The target is a DJ-1/PfpI domain-containing protein from the Bacteroidota/Chlorobiota group, and the sequence shown may be one domain of it: MSKNVLVPLAHGSEEMEAVIIIDILRRAGINVKIAGEHEIVTCSRGVKMIPDIVIANLDLNEEFDAVILPGGMKGTTNLLKNEILLEILKKHSSRNGLIGAICAAPIILAEHNILKPGQKVTSHPSVKESLITYSYQEQRVIYDYGIITSRGAGTAFEFALYLVELLAGPETAIKIAQDIVLD
The binder is a 68-residue minibinder, and it starts out as: SREAEEEEEDLREYRRLYREKIRAAARAAEASNDGSLTLEERFARAIPSPILFYLEVQKQLRRQREQQ

Predicted complex (target, then binder):
Amino acid sequence: MSKNVLVPLAHGSEEMEAVIIIDILRRAGINVKIAGEHEIVTCSRGVKMIPDIVIANLDLNEEFDAVILPGGMKGTTNLLKNEILLEILKKHSSRNGLIGAICAAPIILAEHNILKPGQKVTSHPSVKESLITYSYQEQRVIYDYGIITSRGAGTAFEFALYLVELLAGPETAIKIAQDIVLD
Amino acid sequence: SREAEEEEEDLREYRRLYREKIRAAARAAEASNDGSLTLEERFARAIPSPILFYLEVQKQLRRQREQQ
Repeated sequence: MSKNVLVPLAHGSEEMEAVIIIDILRRAGINVKIAGEHEIVTCSRGVKMIPDIVIANLDLNEEFDAVILPGGMKGTTNLLKNEILLEILKKHSSRNGLIGAICAAPIILAEHNILKPGQKVTSHPSVKESLITYSYQEQRVIYDYGIITSRGAGTAFEFALYLVELLAGPETAIKIAQDIVLD
Repeated sequence: SREAEEEEEDLREYRRLYREKIRAAARAAEASNDGSLTLEERFARAIPSPILFYLEVQKQLRRQREQQ
């Protein structure tokens, strides 16, 4: 019944995006596992977060209903280089698991060839050039081929609520939007 | 409260507008010439995300109240 979601973090991850995703998903009753590259992650604006687990200690046989990548340019670069996360993403993608990537994070999916030719995608404008070979869109939230992309901290609520809709249903997403006074 | 009543009225308006979107999606699916998809698949592609549409409707309702 309840869904399980992995949110990896690295030094330089965007803390607004990470916290909004985690908070909104947890409001929906979703089990969110926060997995950091370190026991304490220093985010892009200096907020320190303590993950639930270090990525190196993840059980590689554990499967998730979704893997959601927060942005932050430095955080994105660090996650892109993480070989354990790459293995998790490849296995998840091979079983058509739901993947989300916001802000700069979509380039992780491009660099690891997880995005399909011609796939609709968005991102932070600053990394658009890294994604021009796909069907790049400037919409705030894009869902295509089981992958959700969005633009940045300013679109993080919409991104997270769309994930709630996919994982827990639209009535739950609407209730959460009301409860957090989004409008 | 007034705020709770307004919220409930806004939710009713969202549901009414979303039902109109569902009907429009059904018409679009029936009119489509895409032979690679079933009618059901064409219908599913034409309906908007409930939550994203809900948020758009709320934005429109807020703008209307501000213009009064």

Where do the two meet? On the target, the site is mostly helical: Glu158, Leu161, Tyr162, Glu165, Pro170, Ala173, Ile174, Ala177 and Gln178 lie on helices, while Val141, Val181, Leu182 and Asp183 sit in loops. So a greasy patch has acidic residues around it, and Asp183 is the last residue of the chain shown. The binder brings two helices to this site. Its first helix offers Glu7, Tyr14 and Arg15. Its third runs from Pro50 through Arg62, with Ser49 in the loop just before it.

The structures here are computed, and the verdicts on binding reflect only how good each interface is predicted to be, with no experiment behind them. Each design below starts from the best design so far and is judged against it.

Q: Suppose the binder takes four mutations, R15E, S49Y, Q58E and R62Y. Arg15 forms a salt bridge with the target's Glu171. Ser49 rests on Tyr162 and hydrogen-bonds to Glu165. Gln58 lies against Asp183, and Arg62 both touches Asp183 and hydrogen-bonds to its backbone. What happens?

A: The design scores far below the starting one, which stays the best design so far. The model finds no placement it trusts, so there are no new contacts to read. One likely factor is charge: R15E puts an acid where a base faced the target's Glu171.

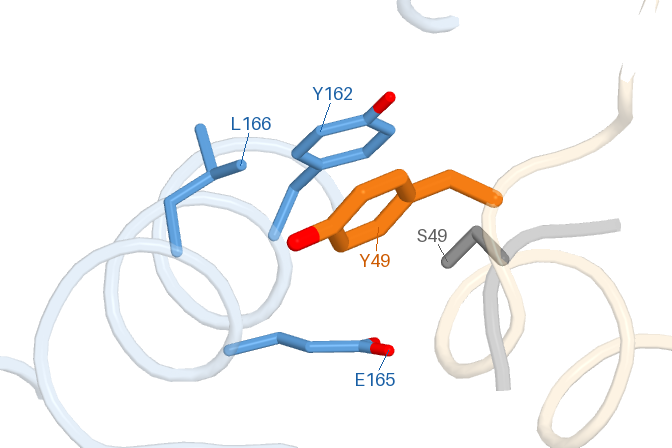
The S49Y mutation beside the target's Tyr162, Glu165 and Leu166, with the old side chain in gray, the new one in orange and the target's residues in blue. Dashes in these pictures mark polar contacts in a single prediction; only those that persist from model to model count as bonds in the text.

Q: Now consider the start of the third helix, with P50N, I51M, L52Q and L55F. Pro50 touches the target's Glu165 and Pro170. Ile51 is the most buried of the four, set among Leu161, Tyr162, Glu165, Ala173 and Ile174, and its backbone hydrogen-bonds to Glu165. Leu52 covers Val141 and Tyr162, and Leu55 meets Leu182. Can these four be exchanged?

A: Computed binding goes down by a large margin, and the starting design is kept. The predicted complex loses its definition, so none of the new side chains can be assigned a partner. L52Q may be part of the reason, since it sets a polar amide where a greasy side chain met Val141.

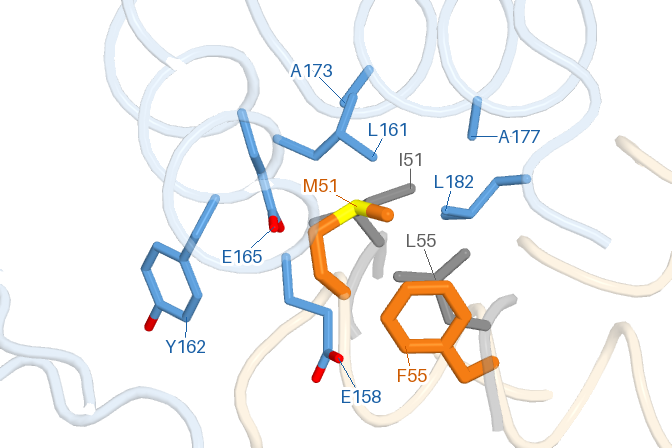
The I51M and L55F mutations, drawn with target residues including Leu161, Tyr162, Glu165, Ala173 and Leu182.

Q: What if both helices change, through L11K, Y14L, Y54P and L55V? Leu11 only grazes the target's Ile174, while Tyr14 and Tyr54 both rest against that same residue. Leu55 covers Leu182.

A: This design underperforms the best design so far in silico, and by a lot, so nothing is carried forward. No dependable arrangement of the two proteins emerges. Proline fits poorly inside a helix, so Y54P may disturb the third helix itself, though the other three mutations could matter as well.

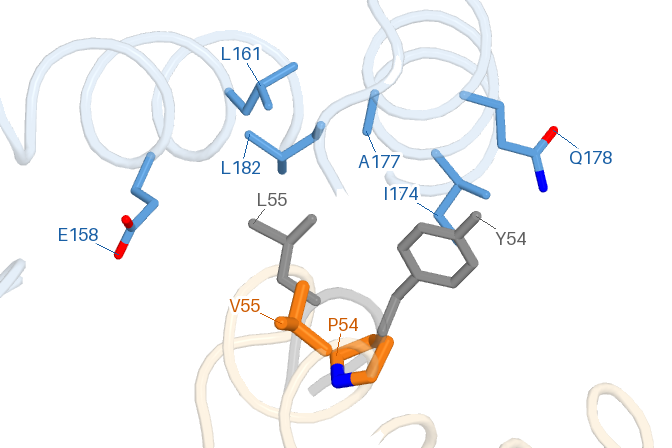
The Y54P and L55V mutations near target residues including Leu161, Ile174, Gln178 and Leu182.

Q: A smaller change pairs Y14I with R62Q. Tyr14 lies on the target's Ile174, and Arg62 touches Asp183 while hydrogen-bonding to its backbone. Is isoleucine, also greasy, a fair stand-in for tyrosine?

A: The pair is predicted to weaken binding, plainly though not drastically, and the starting design remains the best. Here the model does give a readable interface. Ile14 has no lasting contact with the target, and Gln62 still touches Asp183 but no longer hydrogen-bonds to its backbone. Isoleucine is smaller than tyrosine and has no ring, which probably explains the contact lost at position 14.

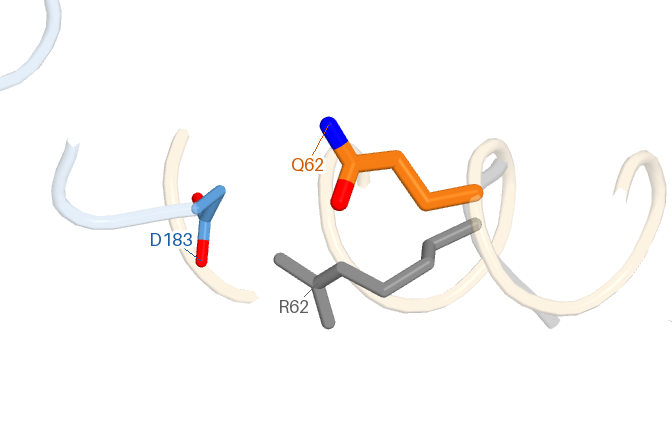
The R62Q mutation beside the target's Asp183.

Q: How does the interface take E7Q, R15V, L55H and R62E together? Glu7 touches the target's Gln178, Arg15 pairs with Glu171, Leu55 covers Leu182, and Arg62 holds the backbone of Asp183.

A: The modelled interaction gets much weaker, and the best design so far is unchanged. The two chains no longer dock in any way the model stands behind. R62E is a plausible contributor, because it sets a negative charge next to the target's negative Asp183.

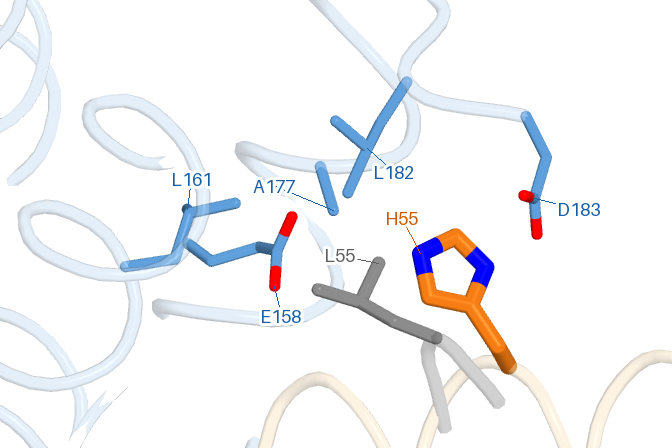
The L55H mutation, drawn with target residues including Leu161, Leu182 and Asp183.

Q: Only two neighbors change next, P50M and I51K. Pro50 sits against the target's Glu165 and Pro170. Ile51 fills the space between Leu161, Tyr162, Glu165, Ala173 and Ile174. Could a lysine at 51 profit from having Glu165 close by?

A: It scores far below the best design so far, which stands. Any gain from Glu165 cannot be seen, since the model commits to no binding mode. The likelier effect is a cost: lysine carries a charge into a pocket lined by Leu161, Ala173 and Ile174.

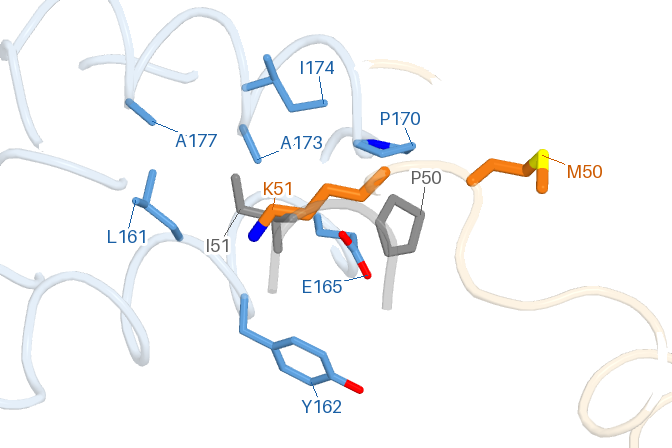
The P50M and I51K mutations, laid onto the earlier design's pose, near target residues including Leu161, Glu165, Pro170 and Ile174.

Q: What about E7T, S49Y, I51R and L55M? Glu7 touches the target's Gln178, and Ser49 rests on Tyr162 with a hydrogen bond to Glu165. Ile51 occupies the greasy pocket, and Leu55 covers Leu182.

A: Computed binding drops steeply, so the starting design is still the one to build on. The interface cannot be modelled with any certainty. Arginine at 51 is long and charged where the pocket is mostly greasy, which may well hurt, but the design doesn't separate it from its three companions.

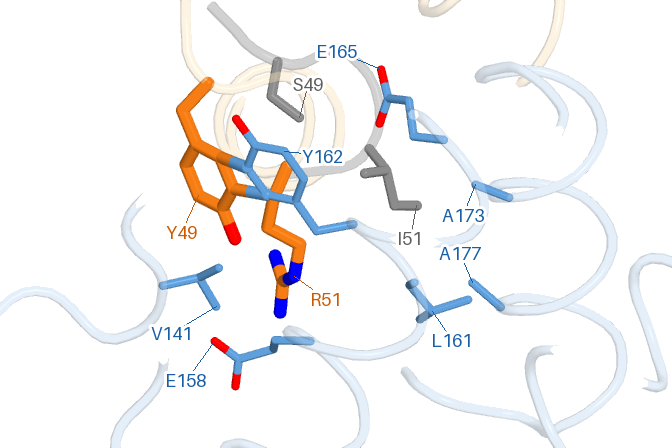
The S49Y and I51R mutations, drawn with target residues including Val141, Leu161, Tyr162, Glu165 and Ala173.

Q: Every swap in the next set keeps a greasy or aromatic character: Y14W, I51L, L52V and Y54F. Tyr14 and Tyr54 both lie on the target's Ile174, Ile51 fills its pocket, and Leu52 covers Val141 and Tyr162. Is like-for-like good enough?

A: The design is predicted to weaken binding severely, and the best design so far holds its place. As the model cannot fix how the partners sit, the contacts give no explanation. All that can be said is that similar chemistry, in this combination, does not preserve the predicted fit.

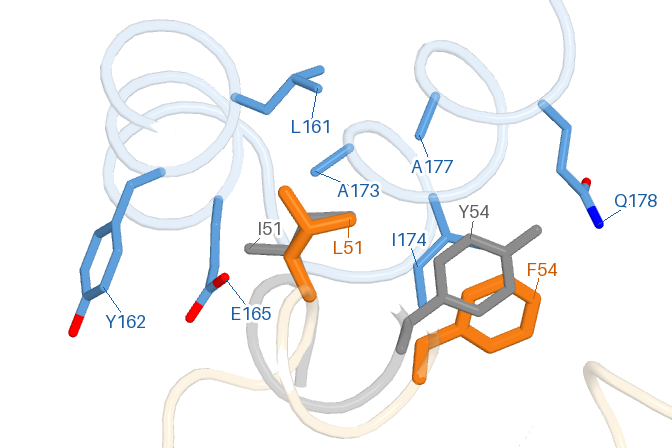
The I51L and Y54F mutations near target residues including Leu161, Glu165, Ile174 and Gln178.

Q: And L11K, R15F, L55M and Q58V? Leu11 grazes the target's Ile174, Arg15 pairs with Glu171, Leu55 covers Leu182, and Gln58 lies against Asp183.

A: It falls far short of the best design so far in silico, and the starting design goes forward once more. The computed pose is too uncertain to show what the new residues touch. R15F removes the positive charge that met Glu171, a reasonable suspect among the four.

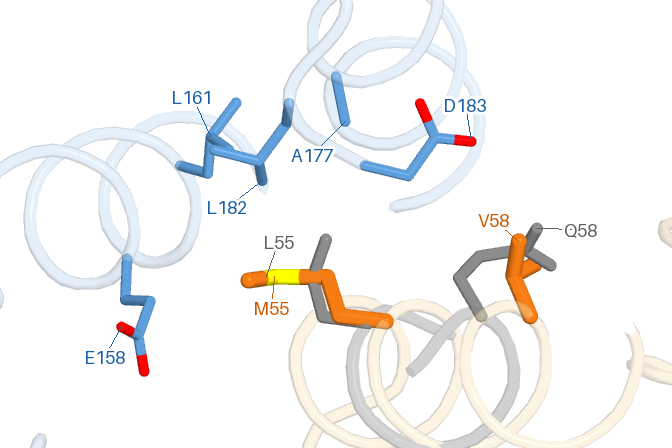
The L55M and Q58V mutations, drawn with target residues including Leu161, Leu182 and Asp183.

Q: Two mutations come next, E7R and Q58M. Glu7 touches the target's Gln178, and Gln58 lies against Asp183. What do a reversed charge at one position and a greasy side chain at the other do?

A: This design outperforms the starting one in silico and becomes the best design so far. Arg7 makes only slight contact with Gln178, and Met58 still lies against Asp183. The gain appears at a residue that isn't mutated: the binder's Tyr54 now touches Asp183 and hydrogen-bonds to it. That added contact probably helps, but which of the two mutations brings it about is not shown.

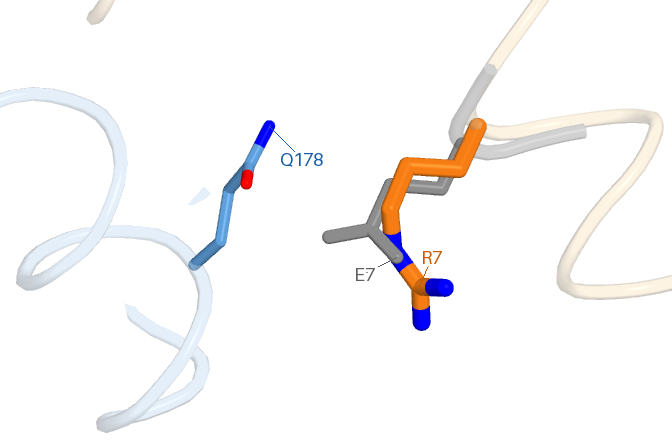
The E7R mutation beside the target's Gln178.

Q: From this new best, try R7S and S49D. Arg7 barely meets the target's Gln178, while Ser49 rests on Tyr162 and hydrogen-bonds to Glu165. Does an aspartate serve as well as the serine?

A: The modelled interaction gets far weaker, and the design with Arg7 and Met58 is kept. This time the contacts can be read. Ser7 makes the same slight contact, and Asp49 still touches Tyr162 but brings a negative charge close to the negative Glu165. Ile51 loses its backbone hydrogen bond to Glu165, and Tyr54 loses its hydrogen bonds to Gln178 and Asp183. Repulsion between Asp49 and Glu165 is the likely cause.

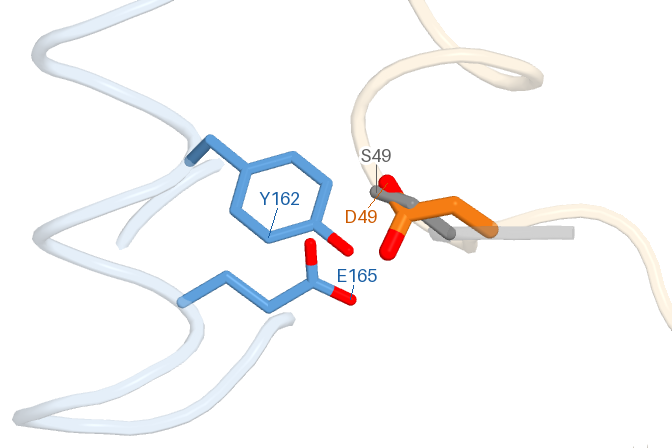
The S49D mutation beside the target's Tyr162 and Glu165.

Q: What follows from I51Y and L52R? Ile51 is set among the target's Leu161, Tyr162, Glu165, Ala173 and Ile174, and Leu52 covers Val141 and Tyr162.

A: It scores far below the best design so far, which is retained. The model offers no reliable picture of the new side chains. L52R puts a charge where leucine met the greasy Val141, a probable part of the trouble, and the bulk of Tyr51 may add to it.

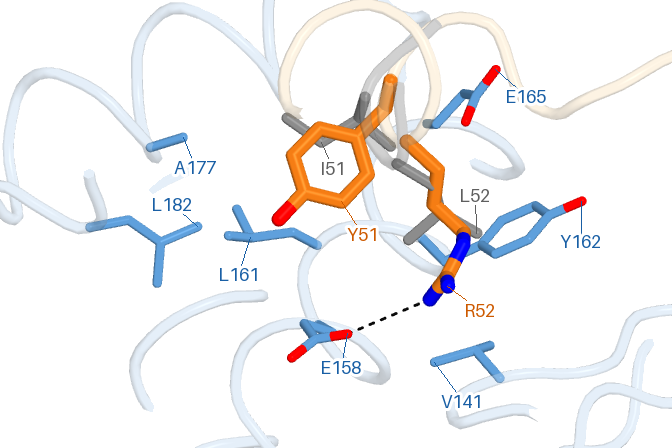
The I51Y and L52R mutations near target residues including Val141, Leu161, Tyr162 and Glu165.

Q: Now four mutations fall mostly away from the contacts: L11V, R15H, I47L and F53Y. Leu11 only skims the target's Gln178. In the best design so far, Arg15, Ile47 and Phe53 have no lasting contact with the target. Can such positions matter?

A: The set is predicted to strengthen binding, and it becomes the best design so far. Val11 still just skims Gln178, and the other three new residues gain no lasting contact. Their own contacts therefore don't explain the improvement, and no single mutation can be credited.

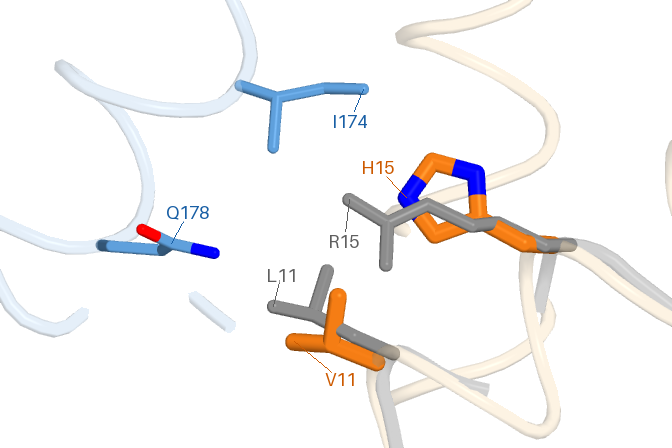
The L11V and R15H mutations near the target's Ile174 and Gln178.

Q: Consider S49R, P50Y, L55K and M58K. Ser49 meets the target's Tyr162 and Glu165, Pro50 sits against Glu165 and Pro170, Leu55 covers Leu182, and Met58 lies on Asp183. With acids nearby, do three new positive charges pay off?

A: Computed binding goes down sharply, and the best design so far is not replaced. The model cannot say with confidence where the binder sits. L55K is one likely cost, as it trades a greasy contact with Leu182 for a charge.

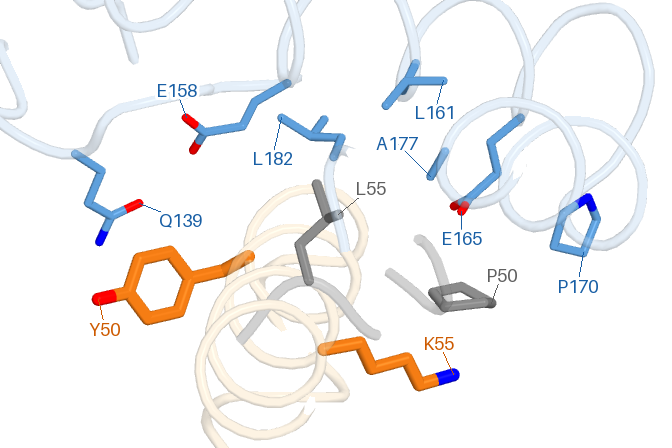
The P50Y and L55K mutations, laid onto the earlier design's pose, near target residues including Glu165, Pro170 and Leu182.

Q: How much of Ile51's role lies in its side chain? I51A trims it, and R62Q comes along. Ile51 fills its pocket and hydrogen-bonds to Glu165 through its backbone, while Arg62 hydrogen-bonds to the backbone of Asp183.

A: The design underperforms by a wide margin in silico, and the best design so far stays. Ala51 keeps the backbone hydrogen bond but loses the side-chain contacts, and Gln62 has no lasting contact. Tyr54 now rests on Gln178, which does not make up the difference. Alanine is probably too small to fill the pocket, though R62Q may share the blame.

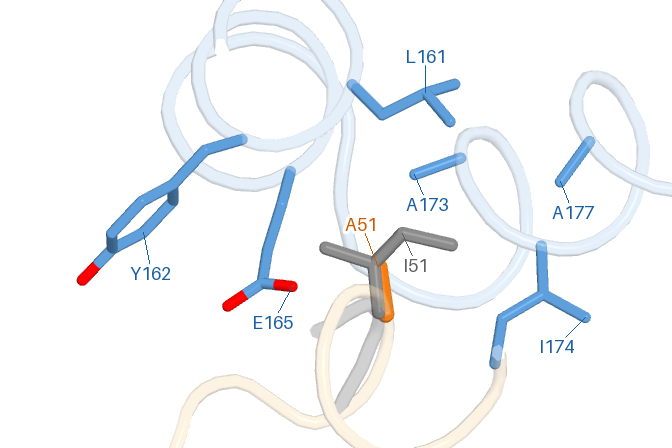
The I51A mutation, drawn with the target's Leu161, Tyr162, Glu165, Ala173, Ile174 and Ala177.

Q: Finally, R7M, S49L, Y54E and R62Q. In the best design so far, Arg7 forms a salt bridge with the target's Asp183. Ser49 meets Tyr162 and Glu165, Tyr54 touches Ile174 and Asp183 and hydrogen-bonds to Gln178 and Asp183, and Arg62 holds the backbone of Asp183.

A: The modelled interaction gets far weaker, so the best design so far is left as it is. No trustworthy interface forms in the model. Y54E probably hurts by placing an acid next to the target's Asp183.

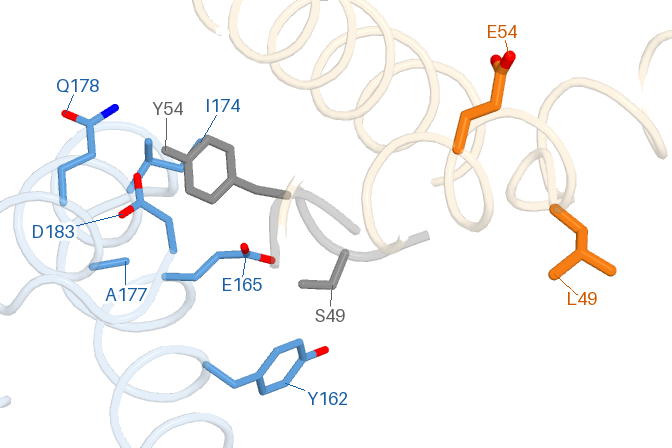
The S49L and Y54E mutations, laid onto the earlier design's pose, near target residues including Tyr162, Glu165, Ile174 and Asp183.

The best design overall is therefore the one that carries E7R and Q58M, then L11V, R15H, I47L and F53Y. It scores far above the starting design, and its interface is modelled with confidence: SREAEEREEDVREYHRLYREKIRAAARAAEASNDGSLTLEERFARALPSPILYYLEVMKQLRRQREQQ

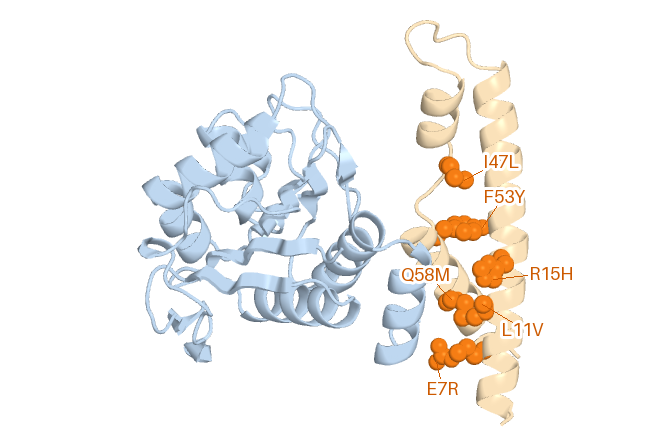
The whole final complex, with the target in pale blue, the binder in pale orange, and the side chains that differ from the start as orange spheres.

What does this target want from a binder? Every design here combines mutations, so these lessons are what the predictions favor, not proof about single residues.

The center is position 51. The predictions favor isoleucine in the pocket formed by Leu161, Tyr162, Glu165, Ala173 and Ile174; methionine, leucine, alanine, tyrosine, lysine and arginine all appear only in designs that score far lower. Around it, they favor keeping Pro50 against Glu165 and Pro170, and leucine at 52 and 55, facing Val141 and Tyr162 in one case and Leu182 in the other. Before the helix, a small polar serine at 49 suits Tyr162 and Glu165; bulky, greasy or charged replacements all come in losing sets, and aspartate has a clear fault in its charge.

Tyrosines do well at 14 and 54. Both rest on Ile174, and Tyr54 also reaches Gln178 and Asp183. At the acidic end of the chain, the predictions favor arginine at 7 and 62, both meeting Asp183, with methionine at 58 beside them. Position 15 is more tolerant, since histidine there belongs to the best design without touching the target.

What should be avoided? Above all, acids near Glu165, Glu171 or Asp183, charges in the greasy pocket, and proline within the third helix. A positive charge is no cure-all either: it looks useful beside Asp183 at 7 and 62, but not in place of the greasy residues at 51, 52 and 55.